User: Which surface of the target, a DUF642 domain-containing protein from Alphaproteobacteria, does this 93-residue minibinder cover?

Target: MKKLIVALALSAGIFSASTASAAILVNGSFEATTDPELGNPDWDVFASIPGWTKFDDTAGIEVQRGNIGGSTAYHGLNKVELDSHGTNSNSGMSQTVTLDAGSYEFSFAYLGRNNTVGTNQINYDVVGTTVVGFEDSLRGDGTWTIVKVLFDIAADSTEATVNFWAQGTEDTLGGYIDDVKISAVPLPPAMLLFGAAMVGLGWVGRRRKTSAV

Starting binder: DDRTIVPVSVEFIKEGDTIIAIGRVNGREIPFPSTSGLSILRLSRLTYADAADIVRTVISRYDGKKKYELLSIRSAREPDGSIRVDARFRELD

The two are predicted to dock like this:
């Protein structure tokens, strides 16, 4: 009586795809810092931390612990604020990885800082891919928002550079990011693949129908 | 209470040299006033101000007599090259 094993064999195809999903980004949760002791109580600003380097001519990568800004980290102890303490406070940071051909998900957690307007915007892209966007919350309510964006890589050994940068008022108060990931997307089960095809057909048909706006 | 939150989305889809815009408020399709002067390059680099202008235009066509407070806004490029702007408003009054 091994009909479940046949279904698990289809899932084994999915599991084989997921074995290529080992952690791609280094230090995506910002738990590693260049100096394990923060220079201030529960925060410090770094030119780099393991895996991440600040943009030239920006203040840097502000790592925060505890309840700074009225919010705790989404994952682990640390979160990053990119409207950071220092001159040119709208900071950015980047990490470059190499990806093989396949389908991927880029994801991160975003939180807008309380009681600020025009200073919480965080832009992102992954250079070498189609990933581009931003998040902006006019008020932080202590709720993290999870961003997920799918993308494909056509050729093996493709460089992908993850960038985040703050925009808006340079007041050293801004939005937060945490739990940054790139994950390989496994092939879905046959039922989900059929559903994805139906959604794709609906989406293409919907696009063509809206030309009469 | 939930009636005070109004979700707005706009999708920008490139077809050849033409941009197609689809606005929605509460899932209801709303005519987008114009795509003249837009390009995929400009849309792929939207600022808060640009994205806010877009979604405010759409929600005003849904109900131009009501006032709305923008609560959050985001932009993302999809794998097919289309661009989505999503916002949440609170209905005032």
């Amino acid at each position: 009586m091994k009909k479940l094993i046949v279904a698990l064999a289809l899932s084994a195809g999915i599991f084989s795809a997921s074995t290529a999903s080992a952690a791609i980004l280094v230090n995506g949760s910002f738990e590693a810092t260049t100096d394990p002791e923060l220079g201030n109580p529960d925060w410090d600003v770094f030119a780099s931390i393991p895996g991440w380097t600040k943009f030239d001519d920006t203040a840097g990568i502000e790592v925060q612990r505890g309840n700074i800004g009225g919010s705790t980290a989404y994952h682990g102890l640390n979160k990053v604020e990119l409207d950071s303490h220092g001159t040119n406070s709208n900071s950015g940071m980047s990490q470059t990885v190499t990806l093989d051909a396949g389908s991927y998900e880029f994801s991160f957690a975003y939180l807008g800082r309380n009681n600020t307007v025009g200073t919480n915007q965080i832009n992102y892209d992954v250079v070498g891919t189609t990933v581009v966007g931003f998040e902006d919350s006019l008020r932080g309510d202590g709720t993290w928002t999870i961003v997920k964006v799918l993308f494909d890589i056509a050729a093996d050994s493709t460089e992908a550079t993850v960038n985040f940068w703050a925009q808006g008022t340079e007041d050293t108060l801004g939005g937060y990011i945490d739990d940054v990931k790139i994950s390989a997307v496994p092939l879905p089960p046959a039922m989900l693949l059929f559903g994805a095809a139906m959604v794709g057909l609906g989406w293409v048909g919907r696009r063509r129908k809206t030309s009469a706006v | 209470d939930d009636r005070t939150i109004v979700p707005v989305s706009v999708e920008f889809i490139k077809e050849g040299d033409t941009i197609i815009a689809i606005g929605r408020v509460n899932g209801r399709e709303i005519p987008f006033p114009s795509t003249s002067g837009l390009s995929i390059l400009r849309l792929s680099r939207l600022t808060y101000a640009d994205a806010a202008d877009i979604v405010r235009t759409v929600i005003s066509r849904y109900d131009g007599k009501k006032k709305y407070e923008l609560l959050s806004i985001r932009s993302a490029r999809e794998p097919d090259g289309s661009i989505r702007v999503d916002a949440r408003f609170r209905e005032l009054d």

Expert: It covers an exposed strand edge and the adjoining loop, mainly target V132 through R139. The binder's third strand lies alongside, joined by backbone hydrogen bonds, and its second helix rests against the same stretch. Structures and outcomes here are computed rather than measured, with each change judged by how a prediction model scores the interface.

User: What happens in the first trial, binder L70->Y?

Expert: Predicted binding is sharply reduced. L70, in the third strand, rests against target L138, and with tyrosine there is no reliable placement of the binder. The larger ring may not fit this hydrophobic contact.

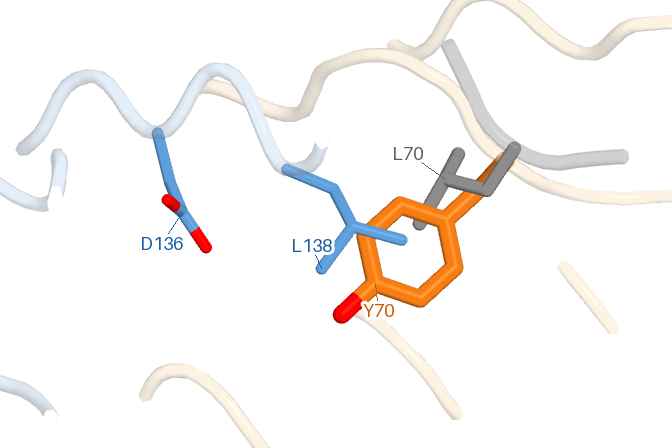
Binder L70->Y near target D136 and L138, with the old side chain gray, the new one orange and target residues blue. In every panel, a dashed line is a polar contact in that particular model; a bond that most other predictions lack is treated as absent in the text.

User: And I73->H, on the same strand?

Expert: It underperforms the start by a wide margin in silico. I73 lies against target F134 while its backbone hydrogen-bonds to target D136. The variant yields no dependable complex, perhaps because polar histidine is a poor substitute for that nonpolar surface.

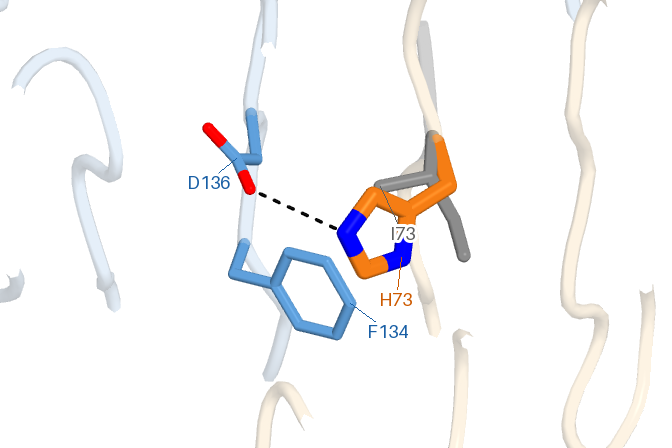
Binder I73->H beside target F134 and D136.

User: How does R74->M fare?

Expert: The calculation strongly disfavors it. Binder R74 forms a salt bridge from the third strand to target E135. Methionine is long but uncharged, and the binder's position becomes uncertain, suggesting that the charge pair matters.

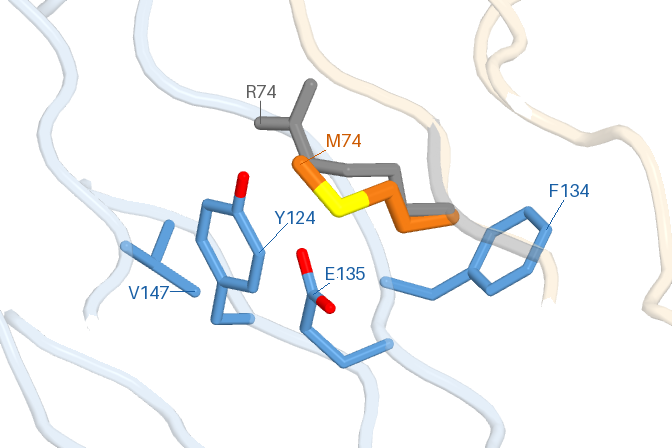
Binder R74->M laid onto the earlier design's pose, with target Y124, F134, E135 and V147.

User: What about E78->L?

Expert: Predicted binding is essentially unchanged, so the start remains the running best. The binder shifts, but either side chain at this third-strand position only grazes target T130.

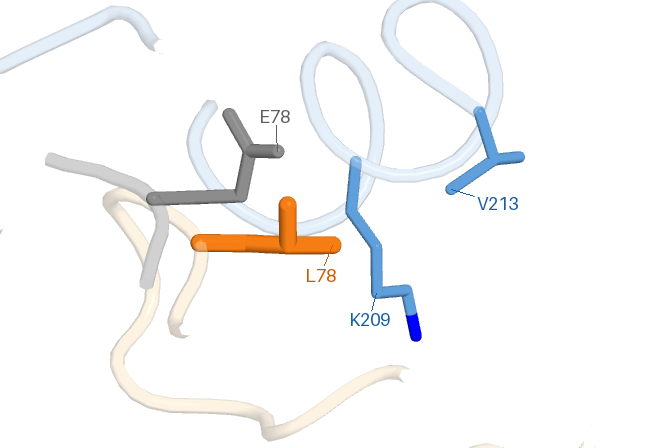
Binder E78->L with target K209 and V213.

User: What does L46->M do?

Expert: It is predicted to bind worse. Leucine and methionine both merely brush target F134 from a binder loop. The pose moves, but the contacts do not explain the loss.

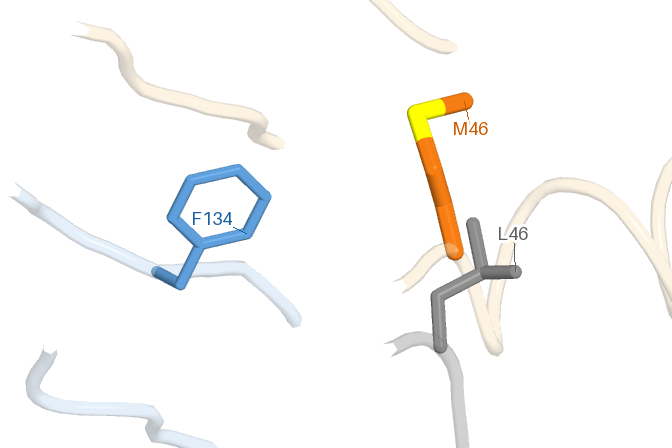
Binder L46->M near target F134.

User: Back on the third strand, how about S75->Y?

Expert: This change is inferior by the score. Tyrosine keeps serine's backbone hydrogen bond and contact with target F134 and also reaches target G133. The binder repositions, possibly to accommodate the rigid ring.

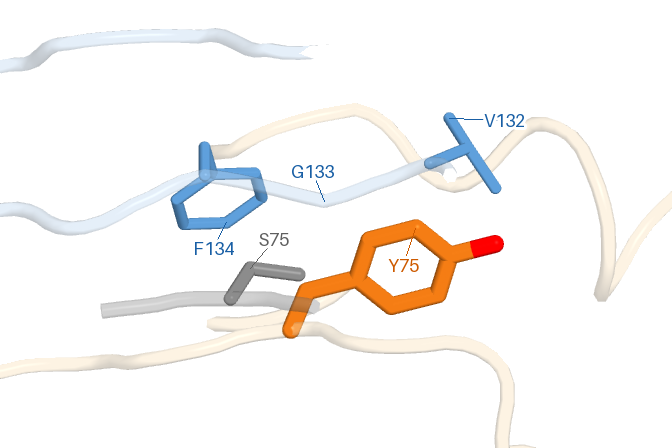
Binder S75->Y alongside target V132, G133 and F134.

User: And Y48->S, in the second helix?

Expert: It greatly outperforms the start in silico and becomes the running best. Tyrosine leans on target D136 and L138. With serine the binder shifts, and the residue meets target Q121, F134 and D136, hydrogen-bonding to the aspartate. A small polar side chain may let the helix settle more comfortably against the strand.

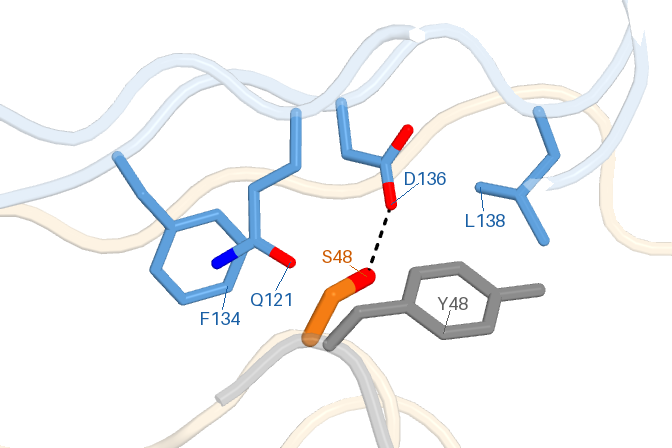
Binder Y48->S among target Q121, F134, D136 and L138.

User: With S48 carried forward, what does L46->V do?

Expert: It is about level with the running best by the score, so leucine stays. In a shifted pose, valine makes fuller contact with target F134 and its backbone hydrogen-bonds to target Q121. These extra contacts bring no clear computed gain.

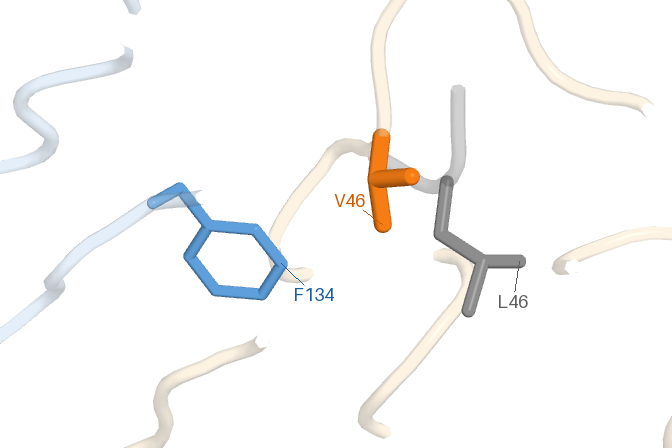
Binder L46->V near target F134, with the old binder laid onto the new pose.

User: How does I73->L compare?

Expert: Predicted binding is reduced. In the S48 design, both isomers touch target F134 and L138 and keep the backbone bond to target D136, although the pose changes. The contacts leave the loss unexplained, but isoleucine's branching near the backbone generally suits strands, and both leucine and histidine lack it.

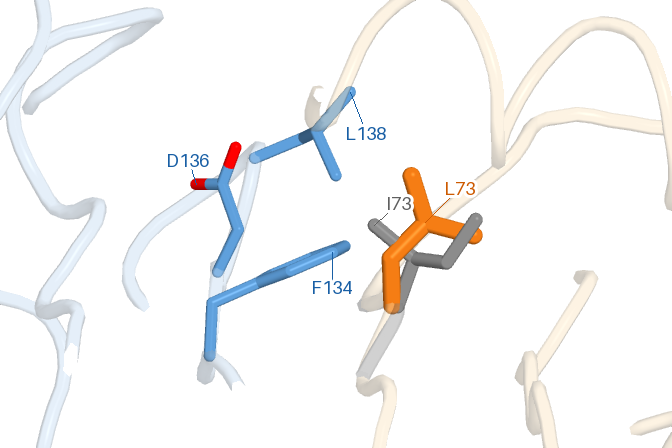
Binder I73->L with target F134, D136 and L138, the old binder laid onto the new pose.

User: What about S75->L?

Expert: The calculation favors it, making Y48->S/S75->L the running best. Like serine, leucine contacts target F134 and bonds to its backbone, while binder A51 loses its contact with that residue. Leucine plausibly offers the ring more nonpolar surface without tyrosine's bulk. The tyrosine trial precedes Y48->S, however, so that comparison is imperfect.

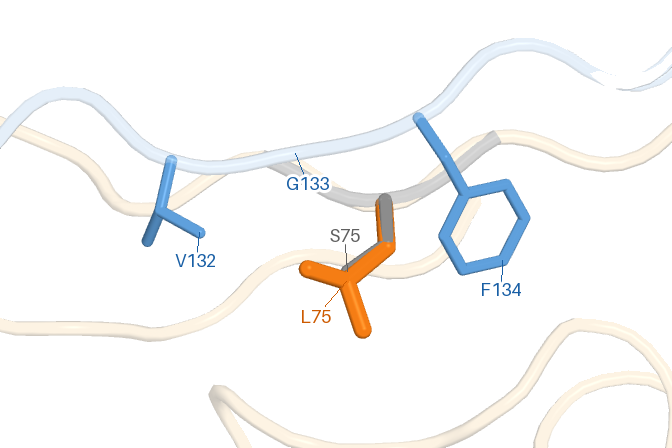
Binder S75->L alongside target V132, G133 and F134.

User: And S72->A?

Expert: Predicted binding stays about the same, and serine is retained. Either residue only skims target D136, S137 and L138 from the third strand, so the hydroxyl seems to contribute little.

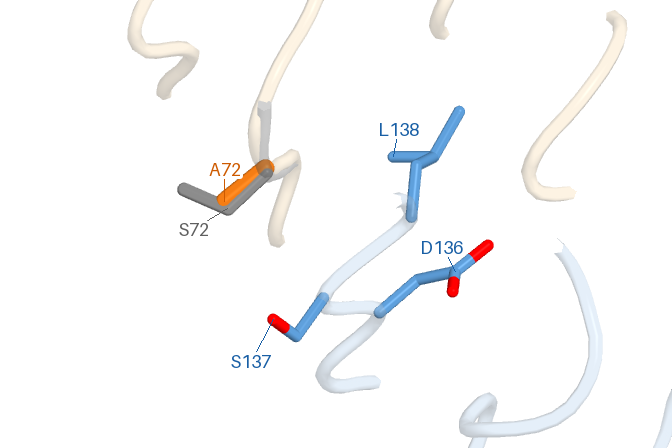
Binder S72->A near target D136, S137 and L138.

User: What comes of R74->Y?

Expert: It is predicted to bind far worse than the running best. Tyrosine still lies against target E135, but the salt bridge disappears and the binder moves. Together with the methionine trial, this suggests that bulk cannot replace the positive charge.

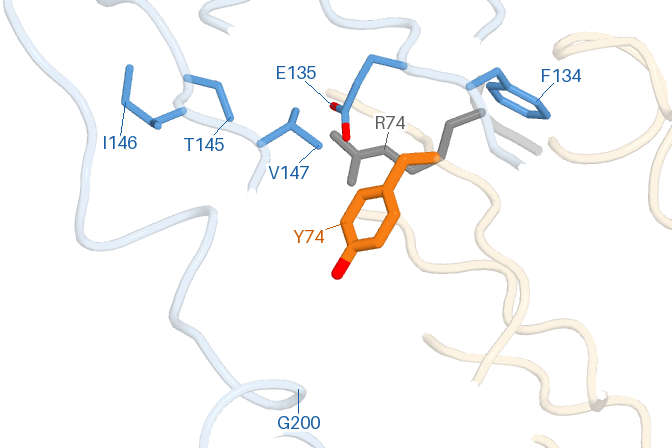
Binder R74->Y with target residues including F134, E135 and V147.

User: How does A76->V turn out?

Expert: The calculation has no real preference, so alanine stays. This third-strand alanine lightly touches target Y124, V132 and G133, whereas valine sits against target V149, with no evident benefit.

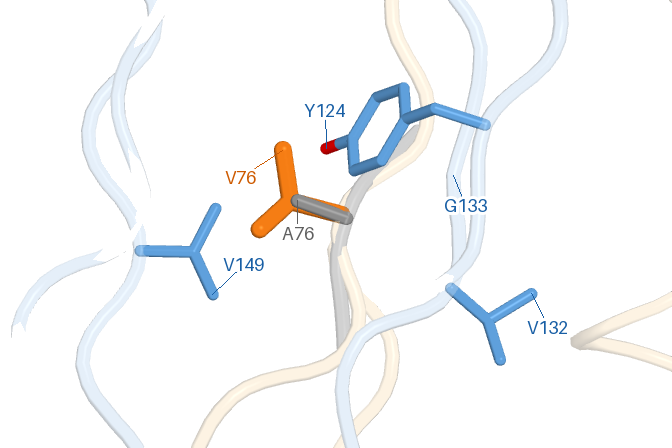
Binder A76->V among target Y124, V132, G133 and V149.

User: What about P79->R, in the loop after that strand?

Expert: It is superior by the score and joins the running best. Proline rests on target L150. Arginine keeps that contact and adds a hydrogen bond to target S103 and a salt bridge to target D152. Its long stem probably serves the leucine while its charged tip reaches the polar neighbors.

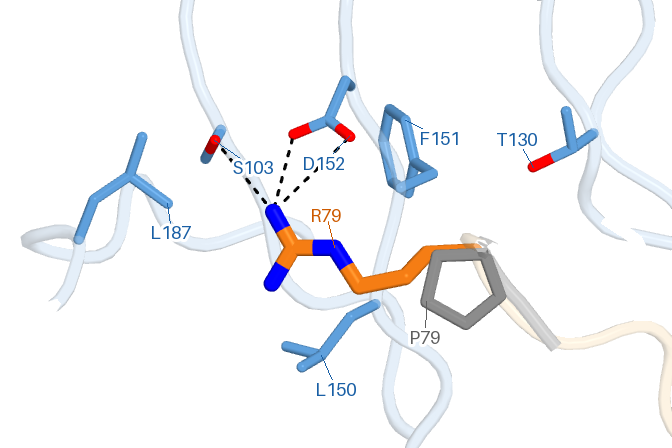
Binder P79->R with target residues including S103, L150 and D152.

User: And D86->E?

Expert: It performs about equally in silico and is not kept. The pose shifts, but neither acid at this position in the binder's fourth strand makes lasting contact with the target.

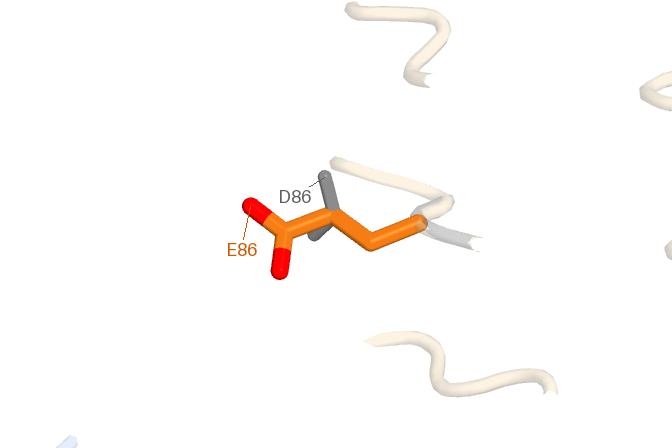
Binder D86->E, with no target residue close enough to be drawn.

User: Which design is best overall?

Expert: The one carrying Y48->S/S75->L/P79->R, which is predicted to bind far better than the start and has a confidently modelled interface.

Final binder: DDRTIVPVSVEFIKEGDTIIAIGRVNGREIPFPSTSGLSILRLSRLTSADAADIVRTVISRYDGKKKYELLSIRLARERDGSIRVDARFRELD

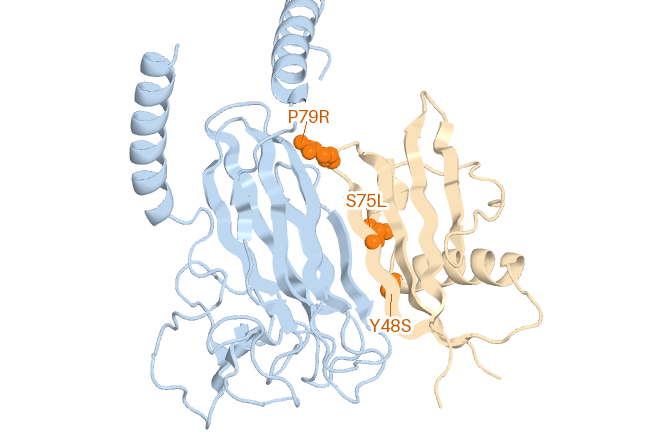
The final complex, with the target pale blue, the binder pale orange and side chains that differ from the start as orange spheres.

User: What does this target want from a binder?

Expert: The predictions favor a strand that pairs with its exposed edge, with the backbones of binder L71, I73, L75 and R77 bonding to target L138, D136, F134 and V132, respectively. Along that strand they favor aliphatic side chains over target L138 and F134: leucine at binder positions 70 and 75, and isoleucine at 73.

Around these, they favor complementary charges. Binder R74 pairs with target E135, and binder R79 with target D152. Binder E69 also pairs with target R139, though no trial tests it. At binder position 48, a small serine that hydrogen-bonds to target D136 is much preferred to tyrosine.

On the binder, the calculation disfavors tyrosine at 70 or 75, histidine or even leucine at 73, methionine at 46, and both uncharged replacements at 74. The changes at 72, 76, 78 and 86 make little difference, and an added contact does not by itself mean better predicted binding.